# Nanobody variants against a bacterial cupin domain-containing protein

The target is a bacterial cupin domain-containing protein: MSASIFTHLDDNHPGPWNPHPAFTGVSLKATLCGADTNNAFSAHLVRIDPGCVIGMHTHETQCELHEVAEGSGQCVLAGEVLDYAPGVSAVMPVGAAHEVRAGKNGLKILAKFVPPLV

The starting nanobody, with residues numbered sequentially along the chain, is: EVQLVESGGGLVQPGGSLRLSCAASGRTFGLVAMAWFRQAPGQEREFVAGIVISLSMTLYADSVRGRFTNSRDNSKNTLYLQMNSLRAEDTAVYYCAASDDPEMTEIESPEDYNYWGQGTLVTVSS

Computed backbone of the complex, before any changes:
């Protein structure tokens, strides 16, 4: 057990929020990198402002886990719509196209990538 | 400081395939995104496909999703666009674009890109 296991995965996590390069109203904060996890995964906070969208995209080499922490919205995966609310989790398989839409209260998602992004 | 060189354009029949390449050289370490745009005569440039480099994230315009595949060679900073099931509507000059702006937020907007290639012509004609 290391000090990185005892970290805030919310707004209190130290470090900056960075804008998503592709989508206005989306911000990212890295919480765990590959070095923190013996190269097993990386972890990120994802904040989507009310009504904003992470548009349809893929990750060609990573599987991604979403765990909804706050707010509400929807994920579109493989043509199906998955309602997002706190406590919902979903897996985005390698290469699977998906889109995430925040509702009127926005979304905060705890995302993990296997293998790590960073 | 970044130079982009496209290749692979040409004449192809409807339903055919082409593979475009974009080689990036120069100060490529700071690139945030690379993308393909296209422009048909009398039209504005439109987004085709893009990659957010730091997130290993790939996006497509709706009109090409399922037909085009965007990929990047890890060792050469080369962006590829495999175009399958080509249609007459895909006829255009295809441009490679790149951005090193850390405040970029709109991958589909040409205004967010500060490096552009000269373009390669793709003609889809029977």
């Amino acid at each position: 057990m290391s000090a990185s296991i005892f970290t805030h995965l919310d707004d209190n996590h130290p470090g900056p929020w960075n804008p998503h390069p592709a989508f206005t109203g989306v911000s990212l904060k890295a919480t765990l990198c590959g070095a923190d996890t013996n190269n097993a995964f990386s972890a990120h906070l994802v904040r989507i402002d009310p009504g904003c969208v992470i548009g349809m995209h893929t990750h060609e080499t990573q599987c991604e886990l979403h765990e909804v922490a706050e707010g509400s919205g929807q994920c579109v995966l493989a043509g199906e719509v998955l309602d997002y609310a706190p406590g919902v989790s979903a897996v985005m398989p390698v290469g699977a196209a998906h889109e995430v839409r925040a509702g009127k209260n926005g979304l905060k998602i705890l995302a993990k990538f296997v293998p790590p992004l960073v | 400081e970044v130079q982009l060189v496209e290749s692979g354009g040409g004449l192809v029949q409807p339903g055919g395939s082409l593979r475009l390449s974009c080689a990036a050289s120069g100060r490529t370490f700071g690139l945030v995104a690379m993308a393909w745009f296209r422009q048909a005569p009398g039209q504005e440039r439109e987004f085709v496909a893009g990659i957010v480099i730091s997130l290993s994230m790939t996006l497509y315009a709706d009109s090409v999703r399922g037909r085009f595949t965007n990929s990047r060679d890890n060792s050469k900073n080369t962006l590829y666009l495999q175009m399958n099931s080509l249609r007459a509507e895909d006829t255009a000059v295809y441009y490679c674009a790149a951005s090193d702006d850390p405040e970029m937020t709109e991958i589909e907007s040409p205004e967010d890109y500060n490096y552009w290639g000269q373009g390669t012509l793709v003609t889809v004609s029977s």

All structures and outcomes described here are computed predictions, and none has been measured in an experiment.

1. The first variant mutates two residues in the nanobody's CDR2, Ser56 to Asn and Leu59 to Met. Predicted binding is improved over the starting design. Asn56 keeps serine's backbone hydrogen bond with target His59 and adds hydrogen bonds to target Thr61 and Gln62, as suits a longer side chain that can both donate and accept. Met59 still lies against target Phe23 but gives up leucine's contact with target His57. The new polar contacts are the likelier source of the gain, though neither mutation is tested alone. Both carry forward in the current lead.

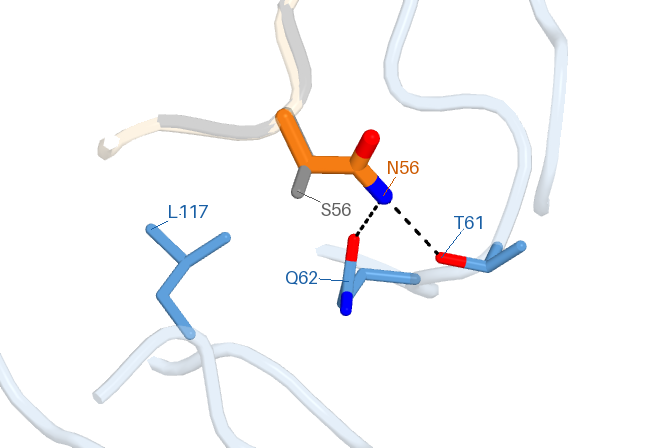
Ser56 to Asn near target Thr61, Gln62 and Leu117, with the old side chain gray, the new one orange and target residues blue. Dashes in these pictures mark polar contacts in a single prediction; the text goes by what most predictions agree on, which may be fewer bonds.

2. Leu55 to Tyr in CDR2 is paired with Glu106 to Val in CDR3, and predicted binding is sharply reduced. Tyr55 retains leucine's contacts with target His20, Leu28 and His59 and also reaches target Pro21. Val106, however, loses glutamate's hydrogen bond to target Thr24 and its backbone pairing with target Pro21. Binder Val32 and Met104 also come away from that proline, suggesting that the grip on this loop has loosened. The current lead stays.

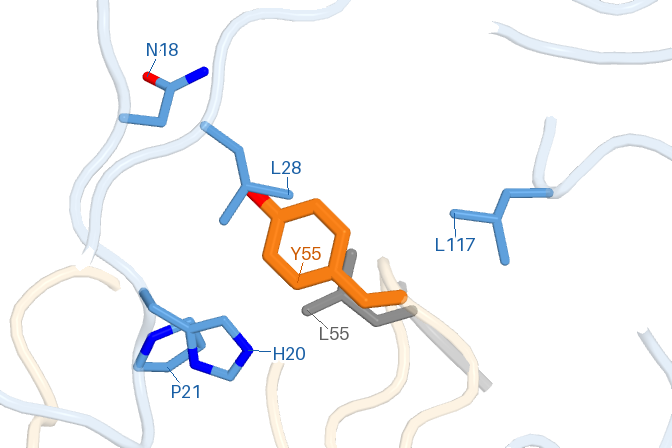
Leu55 to Tyr, shown with target Asn18, His20, Pro21, Leu28 and Leu117.

3. Four consecutive CDR3 residues change: Met104 to Lys, Thr105 to Asn, Glu106 to Thr and Ile107 to Thr. The result is a large reduction in predicted binding. In the current lead, this stretch follows the target loop from Pro21 to Thr24, held by hydrogen bonds between the two backbones and flanked by hydrophobic contacts from Met104 and Ile107. Now Lys104 and Thr107 make no lasting contact, while Asn105 and Thr106 only graze the loop. Removing both hydrophobic side chains may release the segment, but no single mutation can be blamed. None is kept.

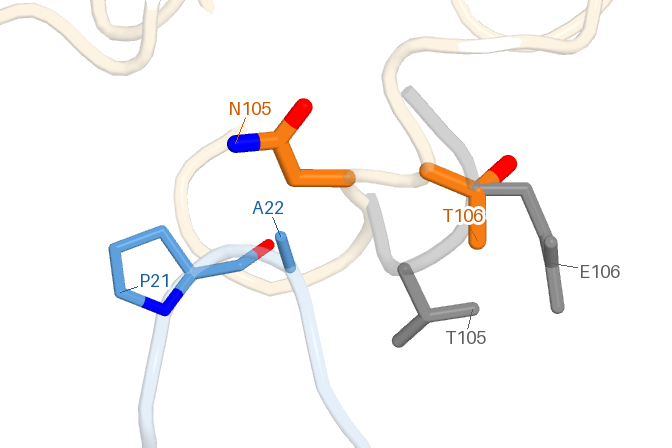
Thr105 to Asn and Glu106 to Thr beside target Pro21 and Ala22, with the old binder overlaid on the new pose.

4. With Thr58 to Gly and Met59 to Phe in CDR2, predicted binding falls far below that of the current lead. Gly58 preserves the backbone pairing with the target's own Thr58, and Phe59 touches target His57 as well as Phe23. Elsewhere, binder Met57 leaves target Phe23, and binder Val32 and Met104 leave target Pro21. Glycine may make the segment too flexible, or the rigid ring may displace its neighbors. The variant is set aside.

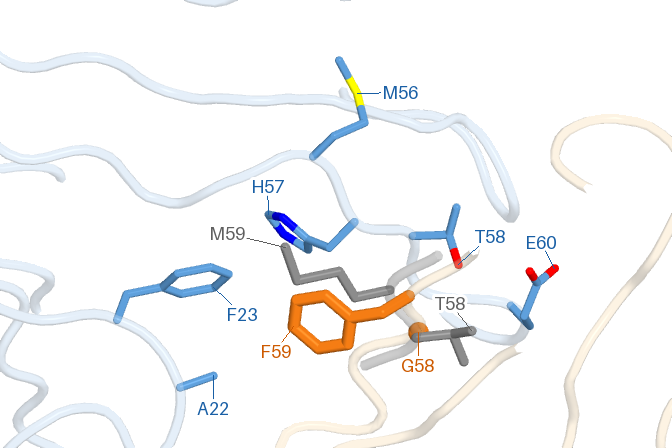
Met59 to Phe and Thr58 to Gly, with target Ala22, Phe23, Met56, His57, Thr58 and Glu60.

5. This variant combines Thr58 to Tyr with Thr105 to Val. Predicted binding is greatly reduced, and the current lead is retained. Tyr58 keeps its backbone pairing and gains a contact with target Glu60. Valine has nearly the shape of threonine but no hydroxyl, and Val105 loses the bonds to target Phe23 and Thr24, holding only the backbone of target Pro21. Binder Ile107 also loses its backbone bond to target Ala22. A polar side chain at 105 may therefore help align the neighboring backbone.

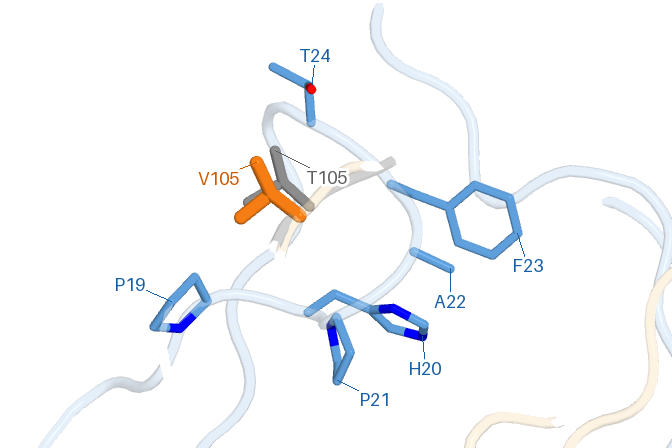
Thr105 to Val alongside the target loop from Pro19 to Thr24.

6. Glu103 to Asp and Thr105 to Ile, both in CDR3, give reduced predicted binding. Position 103 makes only a glancing contact either way, shifting from target Pro19 to Pro21. Ile105 bonds with the backbone of target Pro21 and rests against target Ala22 but, like valine, lets go of target Phe23 and Thr24. The added hydrophobic contact apparently does not repay the lost hydrogen bonds. Neither mutation carries forward.

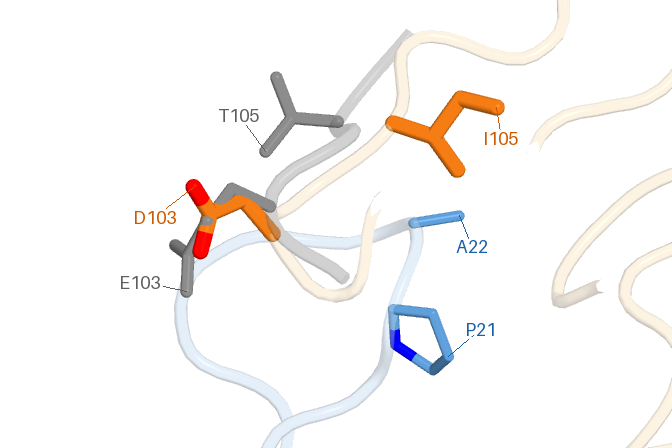
Thr105 to Ile and Glu103 to Asp near target Pro21 and Ala22, with the old binder overlaid on the new pose.

7. When Leu55 to Asn accompanies Ile107 to Val, predicted binding is reduced by a wide margin. The variant has no reliably modelled placement on the target, so its contacts cannot explain the result. In the current lead, which stays, Leu55 sits against target His20 and Leu28, and Ile107 against target Ala22. Making one polar and shortening the other plausibly weakens both patches at once.

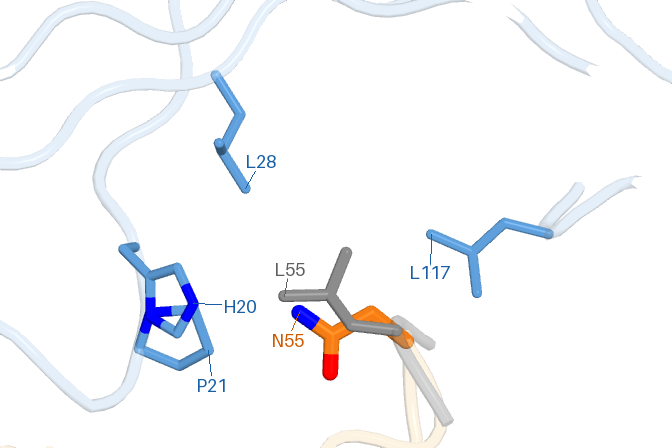
Leu55 to Asn, with target His20, Pro21, Leu28 and Leu117.

8. CDR2 receives Leu55 to Val and Thr58 to His. Predicted binding drops steeply, leaving the current lead in place. Val55 keeps the backbone hydrogen bond with target His59, but trades contact with target His20 and Leu28 for contact with target Leu117. His58 maintains its backbone pairing and touches target Glu60. Valine is hydrophobic but shorter than leucine, so reach seems to matter at 55, although the histidine may share the cost.

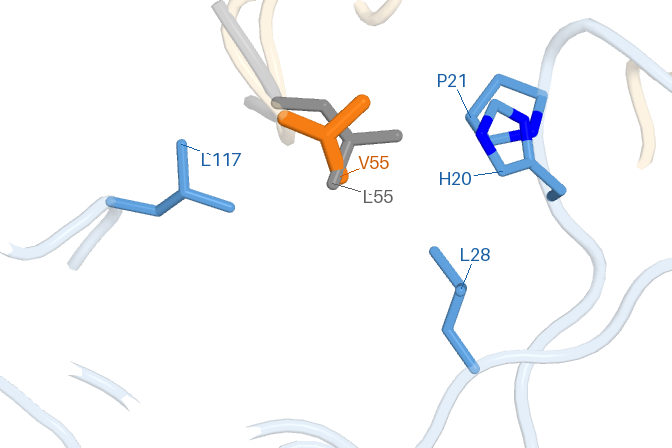
Leu55 to Val among target His20, Pro21, Leu28 and Leu117.

9. Asn56 to Ser restores a starting residue, while Thr105 to Lys adds a positive charge to CDR3. Together they leave predicted binding much reduced. Ser56 gives up the hydrogen bonds to target Thr61 and Gln62. Lys105 only brushes the loop that threonine bonded to, and binder Glu106 loses its bonds to target Pro21 and Thr24. Polarity alone seems insufficient at 105, where lysine may be too long to sit close to the loop. Both mutations are discarded.

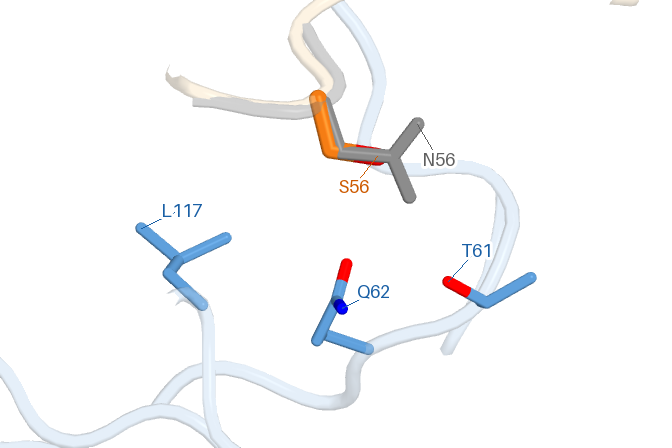
Asn56 to Ser, with target Thr61, Gln62 and Leu117.

10. Met57 to Leu in CDR2 joins Thr105 to Asn in CDR3, and predicted binding is improved. Leu57 stays against target His57 and His59 while dropping methionine's contacts with target His20 and Phe23. Asn105 preserves the backbone pairing with target Pro21, Phe23 and Thr24 and still nestles against Thr24, consistent with a preference for compact polar residues. The contacts do not show where the gain comes from. Asn105 also appears in variant 3, so the loss there probably depends on the accompanying mutations. This variant becomes the current lead.

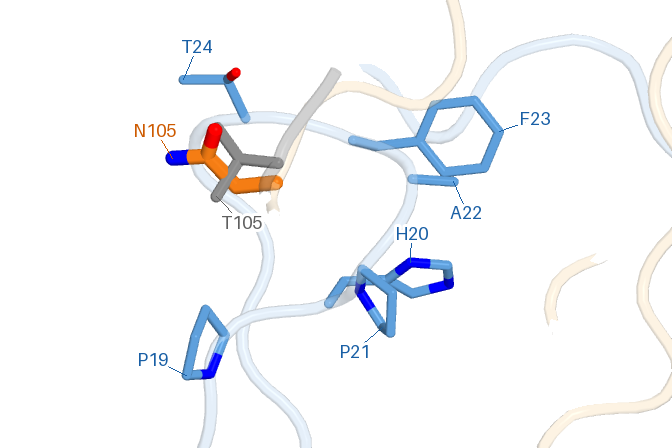
Thr105 to Asn next to target residues Pro19 through Thr24.

11. The mutations are Val32 to Ile in CDR1, Ser54 to Gln in CDR2, and Glu103 to Ser and Glu106 to Asp in CDR3. This combination improves predicted binding. Gln54 reaches far enough to lie against target Val118, which serine only skims. The other contacts are preserved: Ile32 touches target Pro21, Asp106 pairs with that proline's backbone, and position 103 stays at the fringe near target Pro19. The contact with target Val118 may contribute, but the credit cannot be divided. All four mutations enter the current lead.

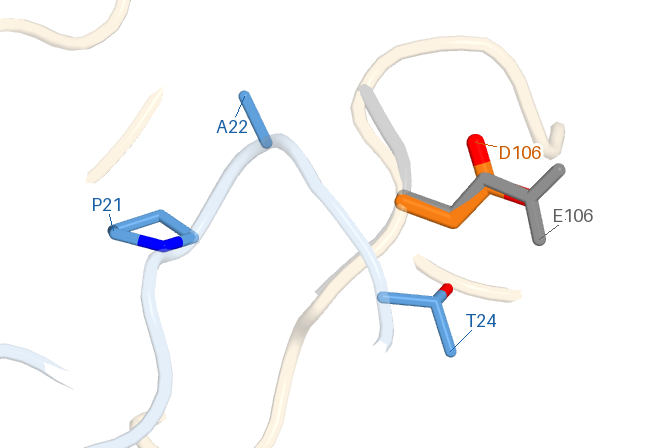
Glu106 to Asp, with target Pro21, Ala22 and Thr24.

12. Leu55 to Phe comes with Thr58 to Val. Predicted binding is reduced, and the current lead holds. Phe55 keeps leucine's contacts and extends to target Pro21 and Leu117, while Val58 retains its backbone pairing and meets target Glu60. Binder Asn56 shifts its backbone bond from target His59 to Glu60. The contacts offer no clear cause for the loss, and they show that touching more of the target need not mean a better fit.

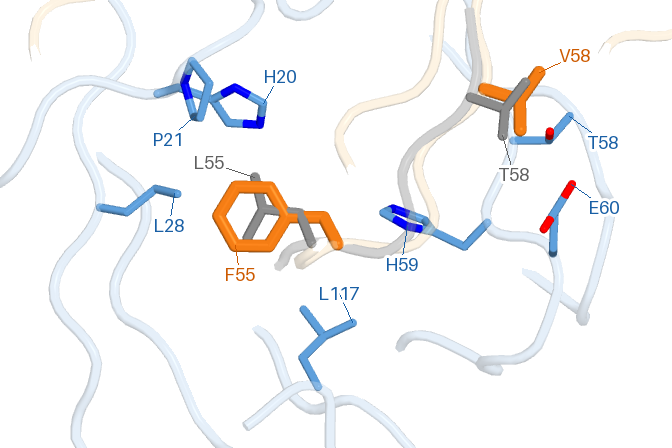
Leu55 to Phe and Thr58 to Val, with target His20, Pro21, Leu28, Thr58, His59, Glu60 and Leu117.

13. Changing Leu55 to Thr and Asp106 to Gly strongly reduces predicted binding. The short, polar Thr55 keeps the backbone bond with target His59 but no longer reaches target His20 or Leu28. Gly106 still pairs with target Pro21, yet binder Asn105 loses its backbone pairing with target Phe23 and Thr24, perhaps because glycine makes CDR3 more flexible. Both loops lose contacts, and the variant is dropped.

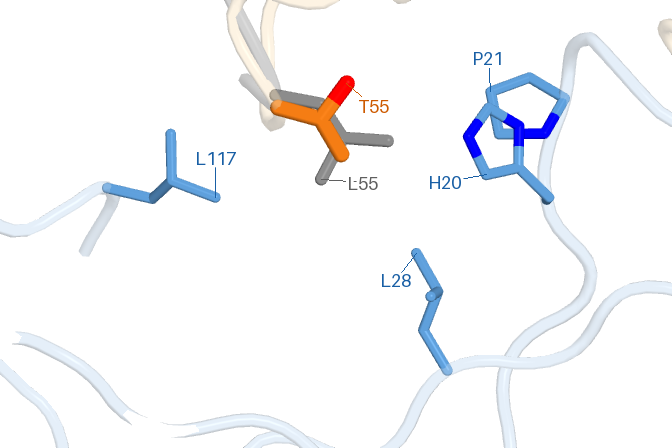
Leu55 to Thr, shown with target His20, Pro21, Leu28 and Leu117.

14. Here the mutations are Leu55 to Ile, Ser103 to Asp, Asp106 to Asn and Ile107 to Tyr. Predicted binding is far weaker than for the current lead, which is retained. The modelled complex is too uncertain for new contacts to be read. Isoleucine branches closer to the backbone than leucine and may fit poorly by target His20 and Leu28, and tyrosine may crowd target Ala22, but both ideas are conjecture.

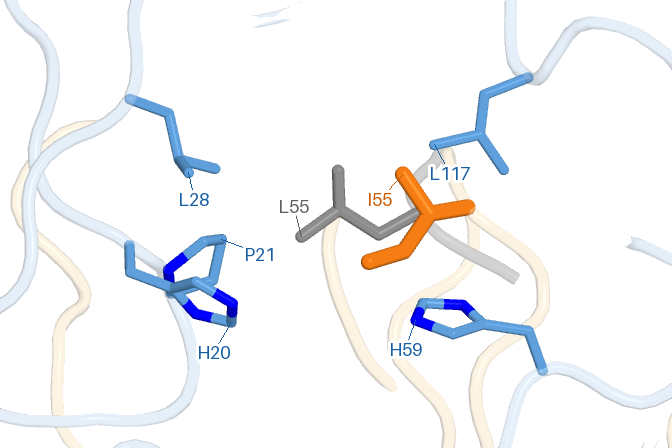
Leu55 to Ile near target His20, Pro21, Leu28, His59 and Leu117, with the variant overlaid on the earlier design's pose.

15. Three returns to starting residues, Gln54 to Ser, Leu57 to Met and Asp106 to Glu, are combined with Met104 to Lys. A large reduction in predicted binding follows. Met57 regains target His20 and Phe23, but Ser54 hardly reaches target Val118. Lys104 only grazes target Pro21, and binder residues 105 to 107 lose much of their backbone pairing. Since the restored residues all occur in earlier leads, suspicion falls on lysine, whose charged tip is a poor partner for a nonpolar proline ring. The current lead stays.

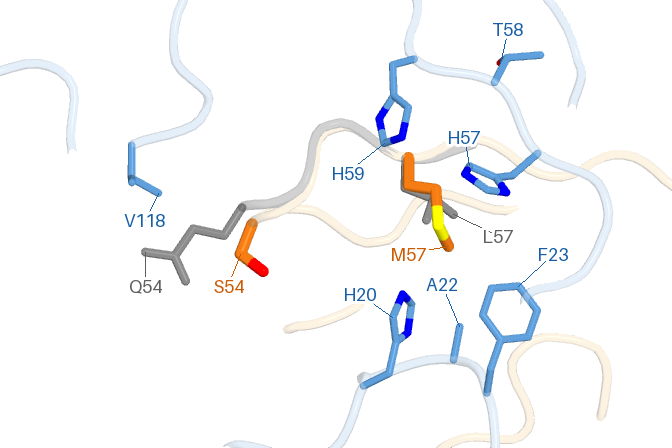
Leu57 to Met and Gln54 to Ser, with target His20, Ala22, Phe23, His57, Thr58, His59 and Val118.

16. Two aromatic rings arrive with Ile32 to Tyr and Leu57 to Phe, and predicted binding is heavily reduced. Tyr32 loses isoleucine's close contact with target Pro21. Phe57 keeps target His57 and gains His20, Ala22 and Phe23, but leaves target His59. Binder Asn56 and Thr58 lose their backbone bonds to target His59 and Thr58, and binder Met59 leaves target Phe23. The added bulk may push CDR2 out of position. Neither mutation is kept.

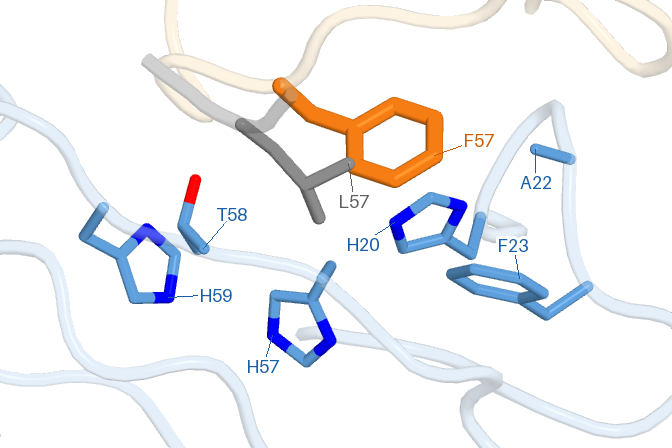
Leu57 to Phe among target His20, Ala22, Phe23, His57, Thr58 and His59.

17. Met104 to Arg is combined with the reversions Gln54 to Ser, Asn105 to Thr and Asp106 to Glu. Predicted binding is greatly reduced, so the current lead stands. Ser54 makes only faint contact with target Val118, and Arg104 with target Pro21. Thr105 touches that proline without pairing with the loop, while binder Glu106 and Ile107 lose their hold. Thr105 and Glu106 bond well to this loop in the starting design, which again points to a positive charge at 104 as the likely problem.

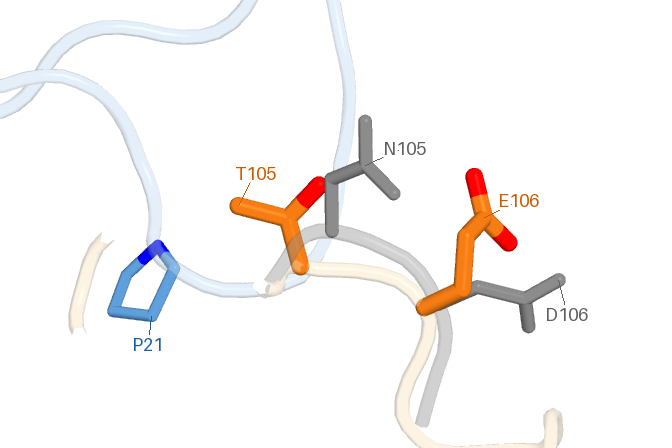
Asn105 to Thr and Asp106 to Glu near target Pro21, with the old binder overlaid on the new pose.

The best design overall is variant 11, with a confidently modelled interface and predicted binding much improved over the start. It carries Val32 to Ile, Ser54 to Gln, Ser56 to Asn, Met57 to Leu, Leu59 to Met, Glu103 to Ser, Thr105 to Asn and Glu106 to Asp.

Its sequence is: EVQLVESGGGLVQPGGSLRLSCAASGRTFGLIAMAWFRQAPGQEREFVAGIVIQLNLTMYADSVRGRFTNSRDNSKNTLYLQMNSLRAEDTAVYYCAASDDPSMNDIESPEDYNYWGQGTLVTVSS

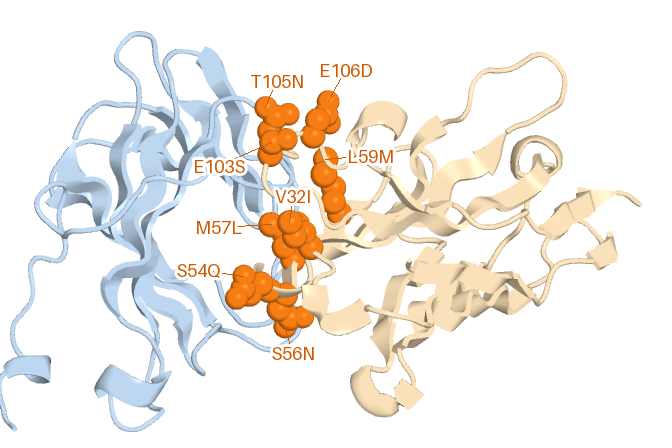
The whole final complex, with the target pale blue, the binder pale orange and side chains that differ from the start as orange spheres.

The predictions favor a binder that pairs its backbone with two target loops, though each side-chain preference is inferred from mutations made in combination. Along target Pro21 to Thr24, binder residues 105 to 107 supply the pairing. They do best with a compact polar residue at 105 (Asn or Thr), an acidic one at 106 (Asp or Glu) and Ile107 against target Ala22. Nonpolar binder residues Ile32, Val52 and Met104 gather around target Pro21.

Along target Met56 to Gln62, binder Leu55, Asn56 and Thr58 make the backbone bonds, and framework Arg65 rests against target Met56. The favored side chains are Asn56 for hydrogen bonds to target Thr61 and Gln62, Leu57 against target His57 and His59, and Met59 against target Phe23. Nearby, binder Leu55 fits against target His20 and Leu28, and binder Gln54 reaches target Val118.

Predicted binding is reduced in every variant that replaces binder Leu55, Thr58, Met104 or Ile107. The predictions also argue against positive charges at 104 or 105, hydrophobic residues at 105, glycine in the paired segments, and aromatic rings at 32, 57 or 59. Above all, they favor keeping both backbone pairings intact over adding side-chain contacts.